The target is a phospholipid-binding protein of the PBP family from Actinomycetes, and the binder is a 72-residue minibinder.

Target: MADQARDRATGPEGARDTGRGDVSSAGPSHSPASDLELRSPAFSEGASIPQRYSRQGGNEVPPLEWTRVPEGTEELALLCEDPDAPGGVFTHWVVTSIPPETARIDDALSAGAELGQNDFGELGWSGPQPPVGDGEHRYFFRLYAVDRPLGLGEGASAEDVHAAVDEHILATDTLVGLFAR

Starting design: MKIYTKEEKEAQREEYFEYLEERLKEEMNLTEEEAYDLLVEVGEYESGSVGFLFPLSFEDVLELVKEYLANQ

Modelled complex:
Amino acid sequence: MADQARDRATGPEGARDTGRGDVSSAGPSHSPASDLELRSPAFSEGASIPQRYSRQGGNEVPPLEWTRVPEGTEELALLCEDPDAPGGVFTHWVVTSIPPETARIDDALSAGAELGQNDFGELGWSGPQPPVGDGEHRYFFRLYAVDRPLGLGEGASAEDVHAAVDEHILATDTLVGLFAR
Amino acid sequence: MKIYTKEEKEAQREEYFEYLEERLKEEMNLTEEEAYDLLVEVGEYESGSVGFLFPLSFEDVLELVKEYLANQ
Repeated sequence: MADQARDRATGPEGARDTGRGDVSSAGPSHSPASDLELRSPAFSEGASIPQRYSRQGGNEVPPLEWTRVPEGTEELALLCEDPDAPGGVFTHWVVTSIPPETARIDDALSAGAELGQNDFGELGWSGPQPPVGDGEHRYFFRLYAVDRPLGLGEGASAEDVHAAVDEHILATDTLVGLFAR
Repeated sequence: MKIYTKEEKEAQREEYFEYLEERLKEEMNLTEEEAYDLLVEVGEYESGSVGFLFPLSFEDVLELVKEYLANQ
């Protein structure tokens, strides 16, 4: 079937921001056969993260959902990182051992996903707490679909995840939320 | 977003700690050793780790230091 060639050849004349062009062409590990999509019912891409999920506002675990987990996925891993923090990149959430058949974070956690250590020194989610007046910080929620178990266990760091997924990524997707105090 | 190695992240943190130290030294007229020790003490008092300081602005850190000293 020449569907990909047709898409390439006839690419909509406005294909520049169809939203998926760059991701589709990024490389084999991000192939169209695995259009992994991460979203939240609580906020849209580039929108504000509601106060209830912030560290001082309630510190509730934000809802996340995903679709189109590629065939061959052995594990999913989730990170939330803020590159705008004063001391450099700051990790808010590490979740590993997410079963590939799950589609929501609450189901994954109930099904035995493992919590890593965030940069507050806590396991699991610790919400945004950027300095007052520092403007909006960007919170990057990133989902990895990998072709082997990572073997990291409870307490893994974001950096452990980054190193472990290298060369094993079948797909990834990113959702960006904003928060300011 | 750039993916940071453990080493790169540690370097960012070391740089920020030095910044906090210099600012605290100037703001409170401390020696380098006094500023360093005080930052370590405050971070450990607040959370058991100096890592607690890294998401904070200097203004937040200064307020914590002043509160810490007032309670000694």

Every structure and every effect on binding described here was computed with a structure prediction model, and nothing was measured.

## Variant 1: K9H

In the K9H variant, the predicted interaction with the target was greatly weakened. Lys9 sits on the binder's first helix. In the starting design it formed salt bridges with the target's Asp119 and Glu159, hydrogen-bonded to Thr91 and packed against Val89. With histidine, the model no longer placed the residue with confidence. Histidine is shorter and mostly uncharged at neutral pH, so it probably answered the two acids poorly. The starting design remained the working design.

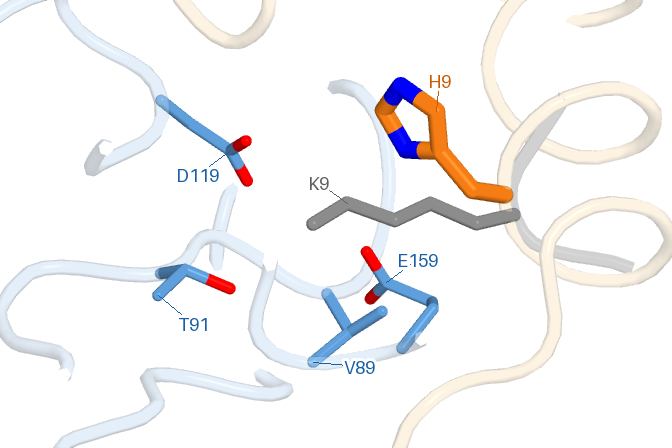
Close-up of K9H, with the old side chain in gray, the new one in orange and the target's Val89, Thr91, Asp119 and Glu159 in blue. Throughout, dashed lines are the polar contacts of just the one model drawn; the text goes by what most predictions agree on, which may be fewer bonds.

## Variant 2: M1F

With M1F, the overall complex seemed much more loosely bound in the model. Met1, in the loop before the first helix, packed against the target's Glu81, Pro83 and Phe140. Phe1 kept all three and added Val89. Elsewhere, however, the binder's Lys9 lost its packing on Val89, and Gln12 lost both its packing on Gly88 and its hydrogen bond to the backbone of Val89. The bulkier ring may have crowded out these neighbors. The mutation was dropped.

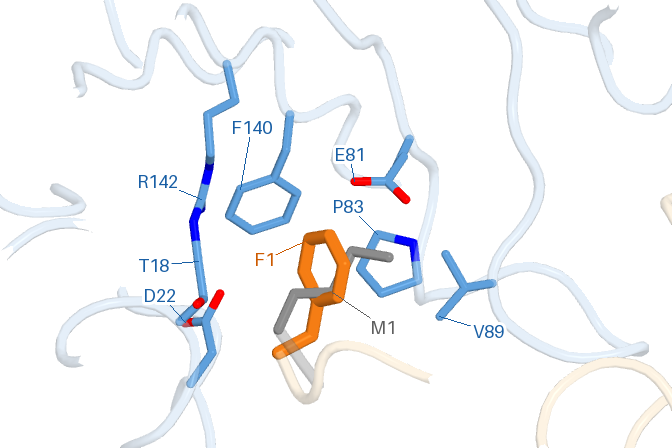
Close-up of M1F near the target's Glu81, Pro83, Val89 and Phe140.

## Variant 3: T5K

Checked T5K in silico; it looked like a large binder downgrade. Thr5, in the same loop, had only grazed the target's Glu159, and Lys5 made no steady contact at all. Nearby, the binder gained a hydrogen bond from the backbone of Met1 to Arg142, one from Tyr4 to Glu81, and packing of Met1 on Val89, while Lys9 lost its own packing on Val89. That exchange does not explain so large a predicted loss. The working design stayed unchanged.

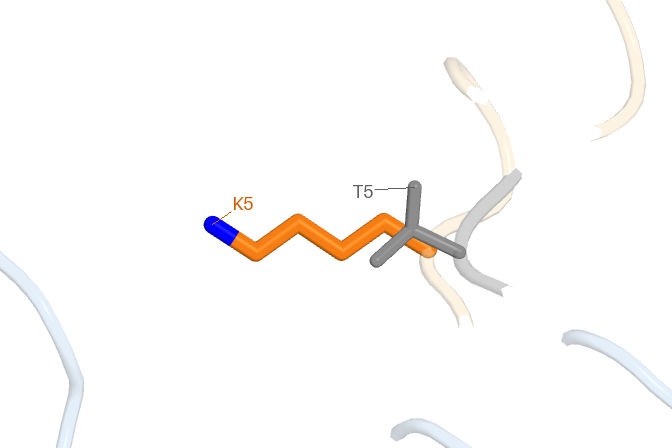
Close-up of T5K, where no target residue is close enough to be drawn.

## Variant 4: K9L

Computed K9L vs. the working design; the outcome was strongly negative for binding. This mutation returned to Lys9 and its contacts with the target's Asp119, Glu159, Thr91 and Val89. Leucine could still offer grease to Val89, but it carries no charge and cannot hydrogen-bond through its side chain. The model found no dependable position for it, which fits a site dominated by two acids. Lys9 was kept.

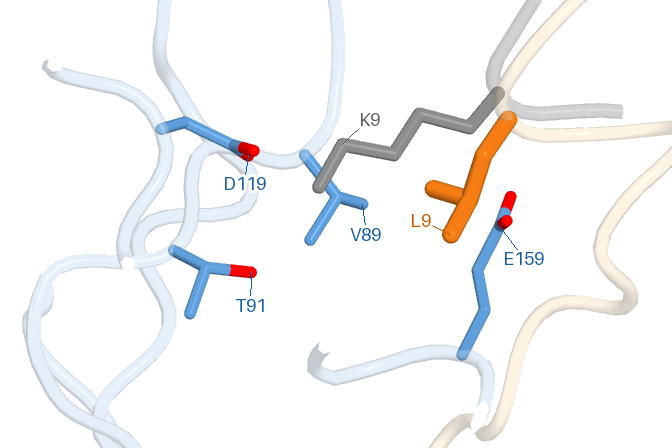
Close-up of K9L with the target's Val89, Thr91, Asp119 and Glu159.

## Variant 5: R13G

The R13G change seemed to hurt predicted binding badly. Arg13 lies further along the first helix, where it formed a salt bridge with the target's Asp119. Glycine has no side chain, so that charge pairing was impossible, and the residue was no longer confidently placed. Glycine also tends to loosen helices, which may have added to the damage. Arg13 stayed in the working design.

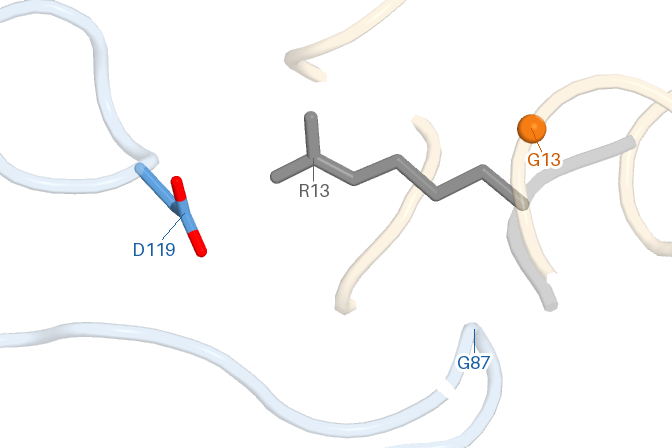
Close-up of R13G with the target's Gly87 and Asp119.

## Variant 6: K9M

In the K9M variant, the predicted interaction with the target was greatly weakened. Methionine is long and flexible, rather like lysine, but uncharged. It therefore had the reach to pack near the target's Val89 without being able to pair with Asp119 or Glu159. Again the model gave no trustworthy placement. Together with the histidine and leucine variants, this suggests that the positive charge at position 9 mattered more than bulk or greasiness. The mutation was not carried forward.

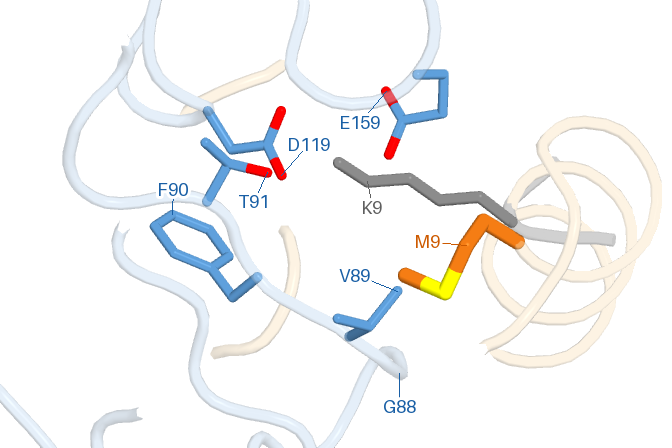
Close-up of K9M with the target's Gly88, Val89, Phe90, Thr91, Asp119 and Glu159.

## Variant 7: M1H, R13A and Y16I

With M1H, R13A and Y16I together, the overall complex seemed much more loosely bound in the model. Met1 had packed on the target's Glu81, Pro83 and Phe140, Arg13 had paired with Asp119, and Tyr16, on the first helix, had packed on Pro86 and Gly87. None of the three replacements was confidently placed. The set removed a greasy contact, a charge and an aromatic ring at once, so the loss cannot be assigned to any one of them. All three were dropped.

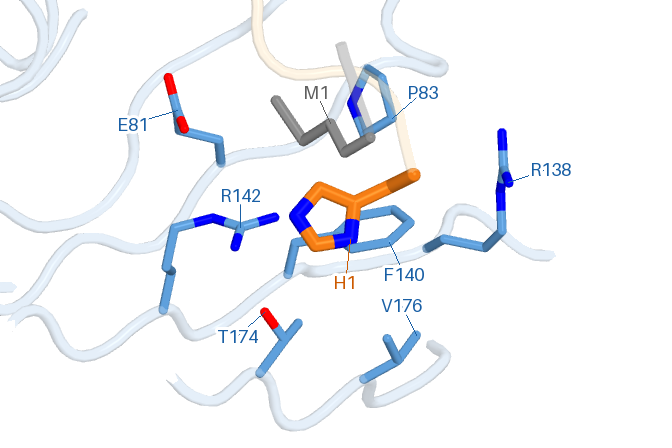
Close-up of M1H with the target's Glu81, Pro83, Arg138, Phe140, Arg142, Thr174 and Val176.

## Variant 8: Q12A

Checked Q12A in silico; it looked like a large binder downgrade. Gln12, on the first helix, packed on the target's Gly88, and its side chain hydrogen-bonded to the backbone of Val89. Alanine is too small and nonpolar to replace that hydrogen bond, which may account for some of the loss. The model did not settle on a reliable pose for it. Gln12 stayed.

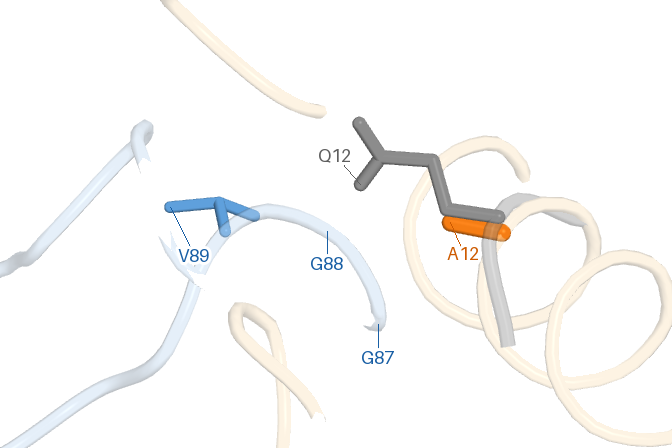
Close-up of Q12A with the target's Gly87, Gly88 and Val89.

## Variant 9: Y16M

Computed Y16M vs. the working design; the outcome was strongly negative for binding. Here Tyr16 was changed alone. Its ring had packed on the target's Pro86 and Gly87, and methionine, though greasy and fairly large, was not confidently placed. Aromatic rings often stack well against proline, so losing the ring is a likely reason. Tyr16 was retained.

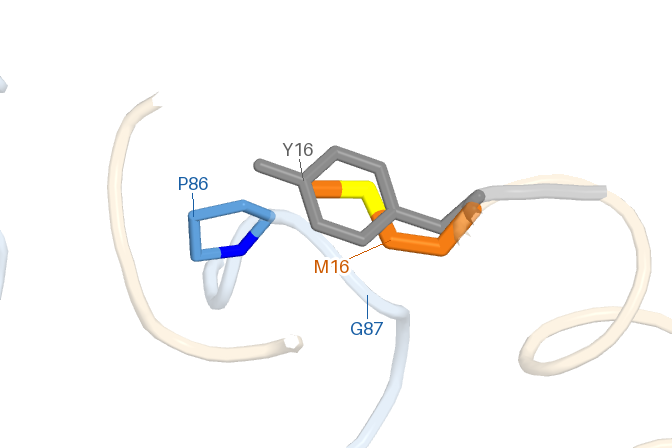
Close-up of Y16M with the target's Pro86 and Gly87.

## Variant 10: G51V

The G51V change seemed to help predicted binding. Gly51 sits on the binder's third helix and only grazed the target's Asp119, and Val51 did no more than that. The binder's pose shifted, but the contacts do not explain the gain. G51V was carried forward into a new working design.

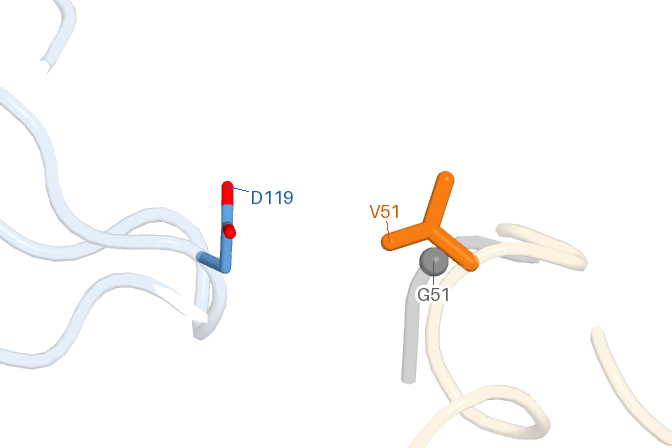
Close-up of G51V with the target's Asp119.

## Variant 11: I3Y

In the I3Y variant, the predicted interaction with the target was greatly weakened. Ile3, in the loop before the first helix, packed on the target's His162. Tyr3 kept that packing and gained a hydrogen bond to Arg142, yet the pose shifted. The local contacts looked richer, so they do not explain the loss. Ile3 was kept.

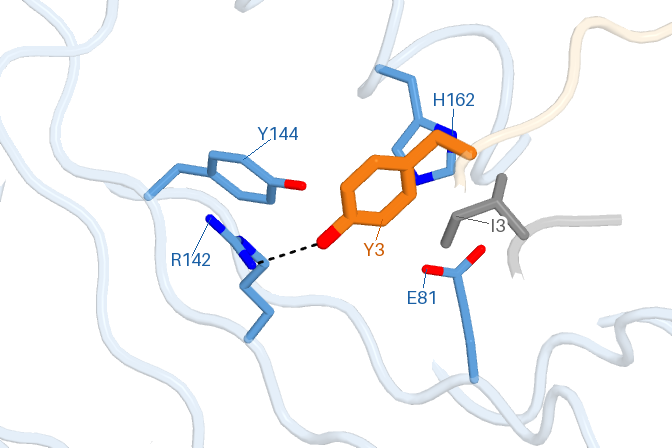
Close-up of I3Y with the target's Glu81, Arg142, Tyr144 and His162.

## Variant 12: F52I

With F52I, the overall complex seemed about as tightly bound in the model. Phe52, on the third helix, had no steady contact with the target, and neither did Ile52. Although the pose shifted, a side chain that touches nothing on the target has little direct interaction to lose. The working design kept Phe52.

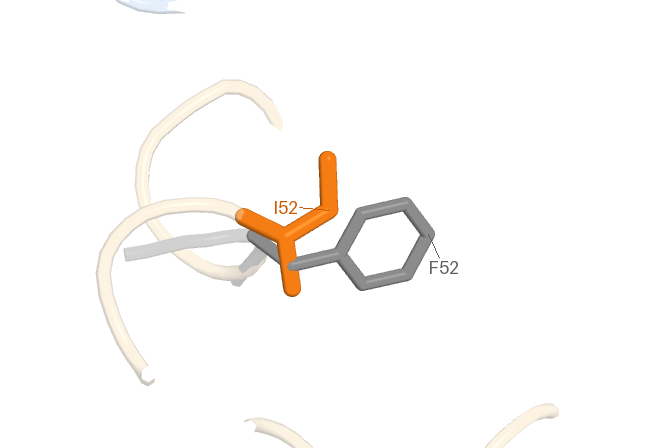
Close-up of F52I, where no target residue is close enough to be drawn.

## Variant 13: S57P

Checked S57P in silico; it looked like a large binder downgrade. Ser57, in the loop after the third helix, packed on the target's Pro131, and Pro57 did the same. The pose shifted, however. Proline restricts the backbone, which may have disturbed the loop, but the contacts themselves do not show why the loss was so large. Ser57 stayed.

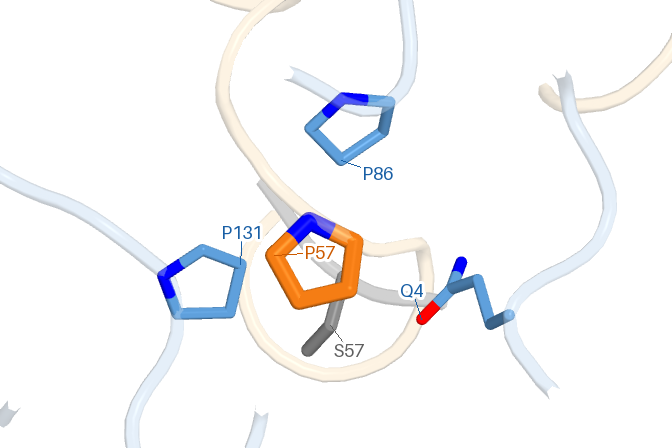
Close-up of S57P with the target's Gln4, Pro86 and Pro131.

## Variant 14: Q12I, V51G and P55Q

Computed Q12I, V51G and P55Q together vs. the working design; the outcome was positive for binding. Ile12 only grazed the target's Gly87 and Gly88, giving up glutamine's hydrogen bond to the backbone of Val89. Gly51, the original residue restored, touched Phe90 and Asp119 lightly. On the third helix, Pro55 had packed on Phe90, while Gln55 packed on Phe90, Phe120 and Gln129. With the pose shifted, the binder's Ser49 hydrogen-bonded to the backbone of Phe120, and Phe52 packed on Phe120 and Gln129. The wider contact around Phe120 may explain the gain, but no single mutation can be credited. All three were carried forward.

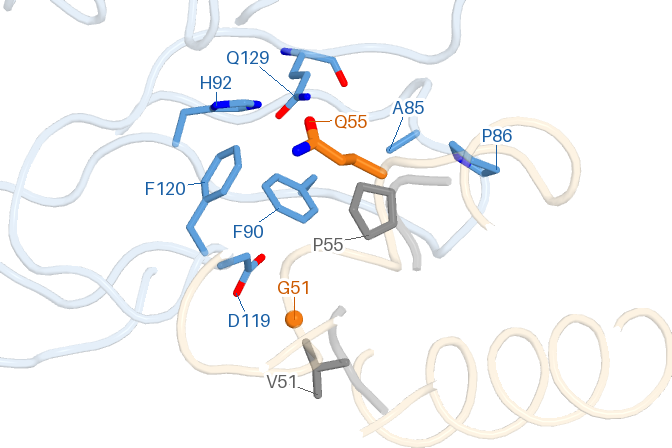
Close-up of P55Q and V51G with the target's Ala85, Pro86, Phe90, His92, Asp119, Phe120 and Gln129.

## Variant 15: F52I

The F52I change seemed to help predicted binding, this time in the new working design. Phe52 had packed on the target's Phe120 and Gln129, and Ile52 kept only Phe120. Meanwhile, the side chain of the binder's Gln55 gained a hydrogen bond to the backbone of Gln129. The smaller isoleucine may have left room for that bond. F52I was carried forward.

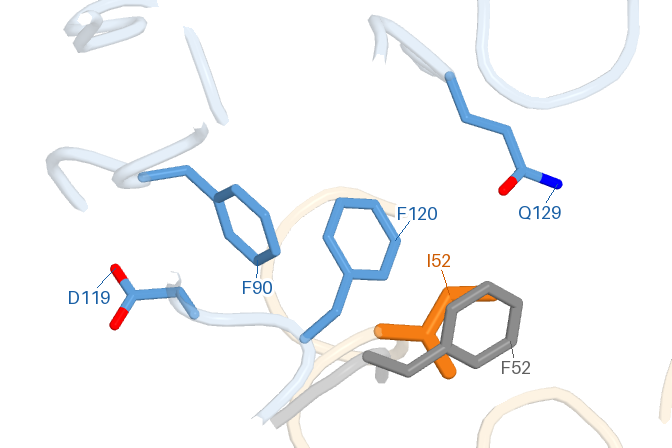
Close-up of F52I with the target's Phe90, Asp119, Phe120 and Gln129.

## Variant 16: Q55L

In the Q55L variant, the predicted interaction with the target was weakened. Leu55 still packed on the target's Phe90, Phe120 and Gln129, but it could not keep glutamine's hydrogen bond to the backbone of Gln129. The pose also shifted: the binder's Ser57 and Asp60 lost their packing on Pro131, and Asp60 lost its hydrogen bond to the backbone of Val132. Losing polar contacts probably outweighed the packing that remained. Gln55 was kept.

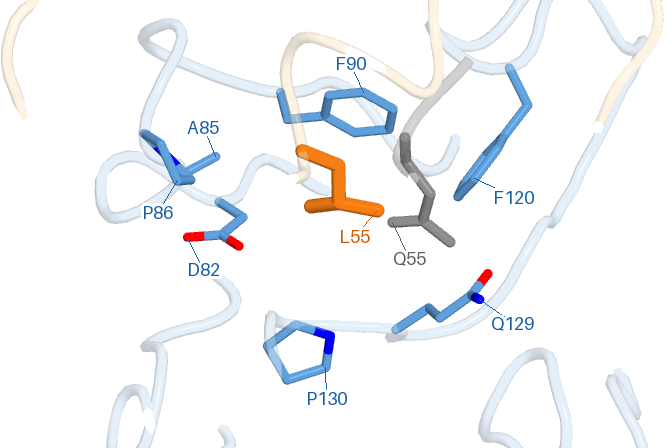
Close-up of Q55L with the target's Asp82, Ala85, Pro86, Phe90, Phe120, Gln129 and Pro130.

## The final design

The best design overall was the one reached with F52I in variant 15. It differed from the start by Q12I, F52I and P55Q, and was predicted to bind far better.

Final design: MKIYTKEEKEAIREEYFEYLEERLKEEMNLTEEEAYDLLVEVGEYESGSVGILFQLSFEDVLELVKEYLANQ

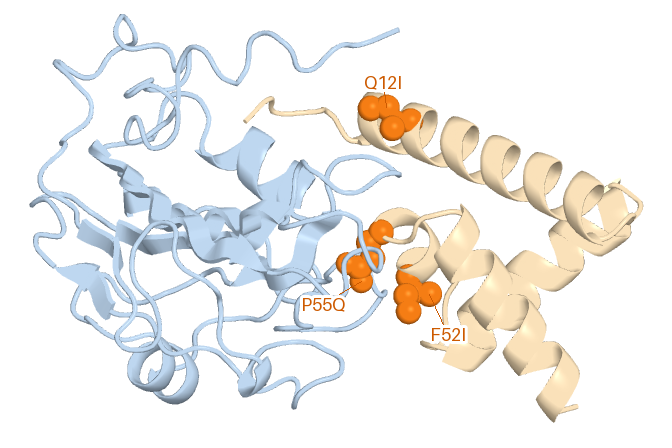
The whole final complex, with the target in pale blue, the binder in pale orange and the side chains that differ from the start as orange spheres.

## What this target wants from a binder

The predictions favor a positively charged first helix facing the target's acids. Position 9 wants lysine, near Asp119 and Glu159: histidine, leucine and methionine all failed there. Position 13 wants arginine for Asp119, and glycine was a poor substitute. Position 16 favors tyrosine against Pro86 and Gly87, and methionine did not replace it.

Position 12 is less settled. Alanine was strongly unfavorable, yet isoleucine was accepted alongside two other mutations. In the opening loop, Met1 and Ile3 are best left alone, since larger aromatic residues hurt even where they kept or added contacts.

On the third helix, position 55 favors a side chain that can both pack near Phe120 and hydrogen-bond, as glutamine does; leucine only packed. Isoleucine at position 52 suited Phe120, but its benefit appeared only after the neighboring changes. Position 51 remains unclear, because glycine and valine each appeared in improved designs. Just beyond, Ser57 is worth keeping and proline worth avoiding, while Asp60 is worth preserving for its contacts with Pro131, Val132 and Arg181.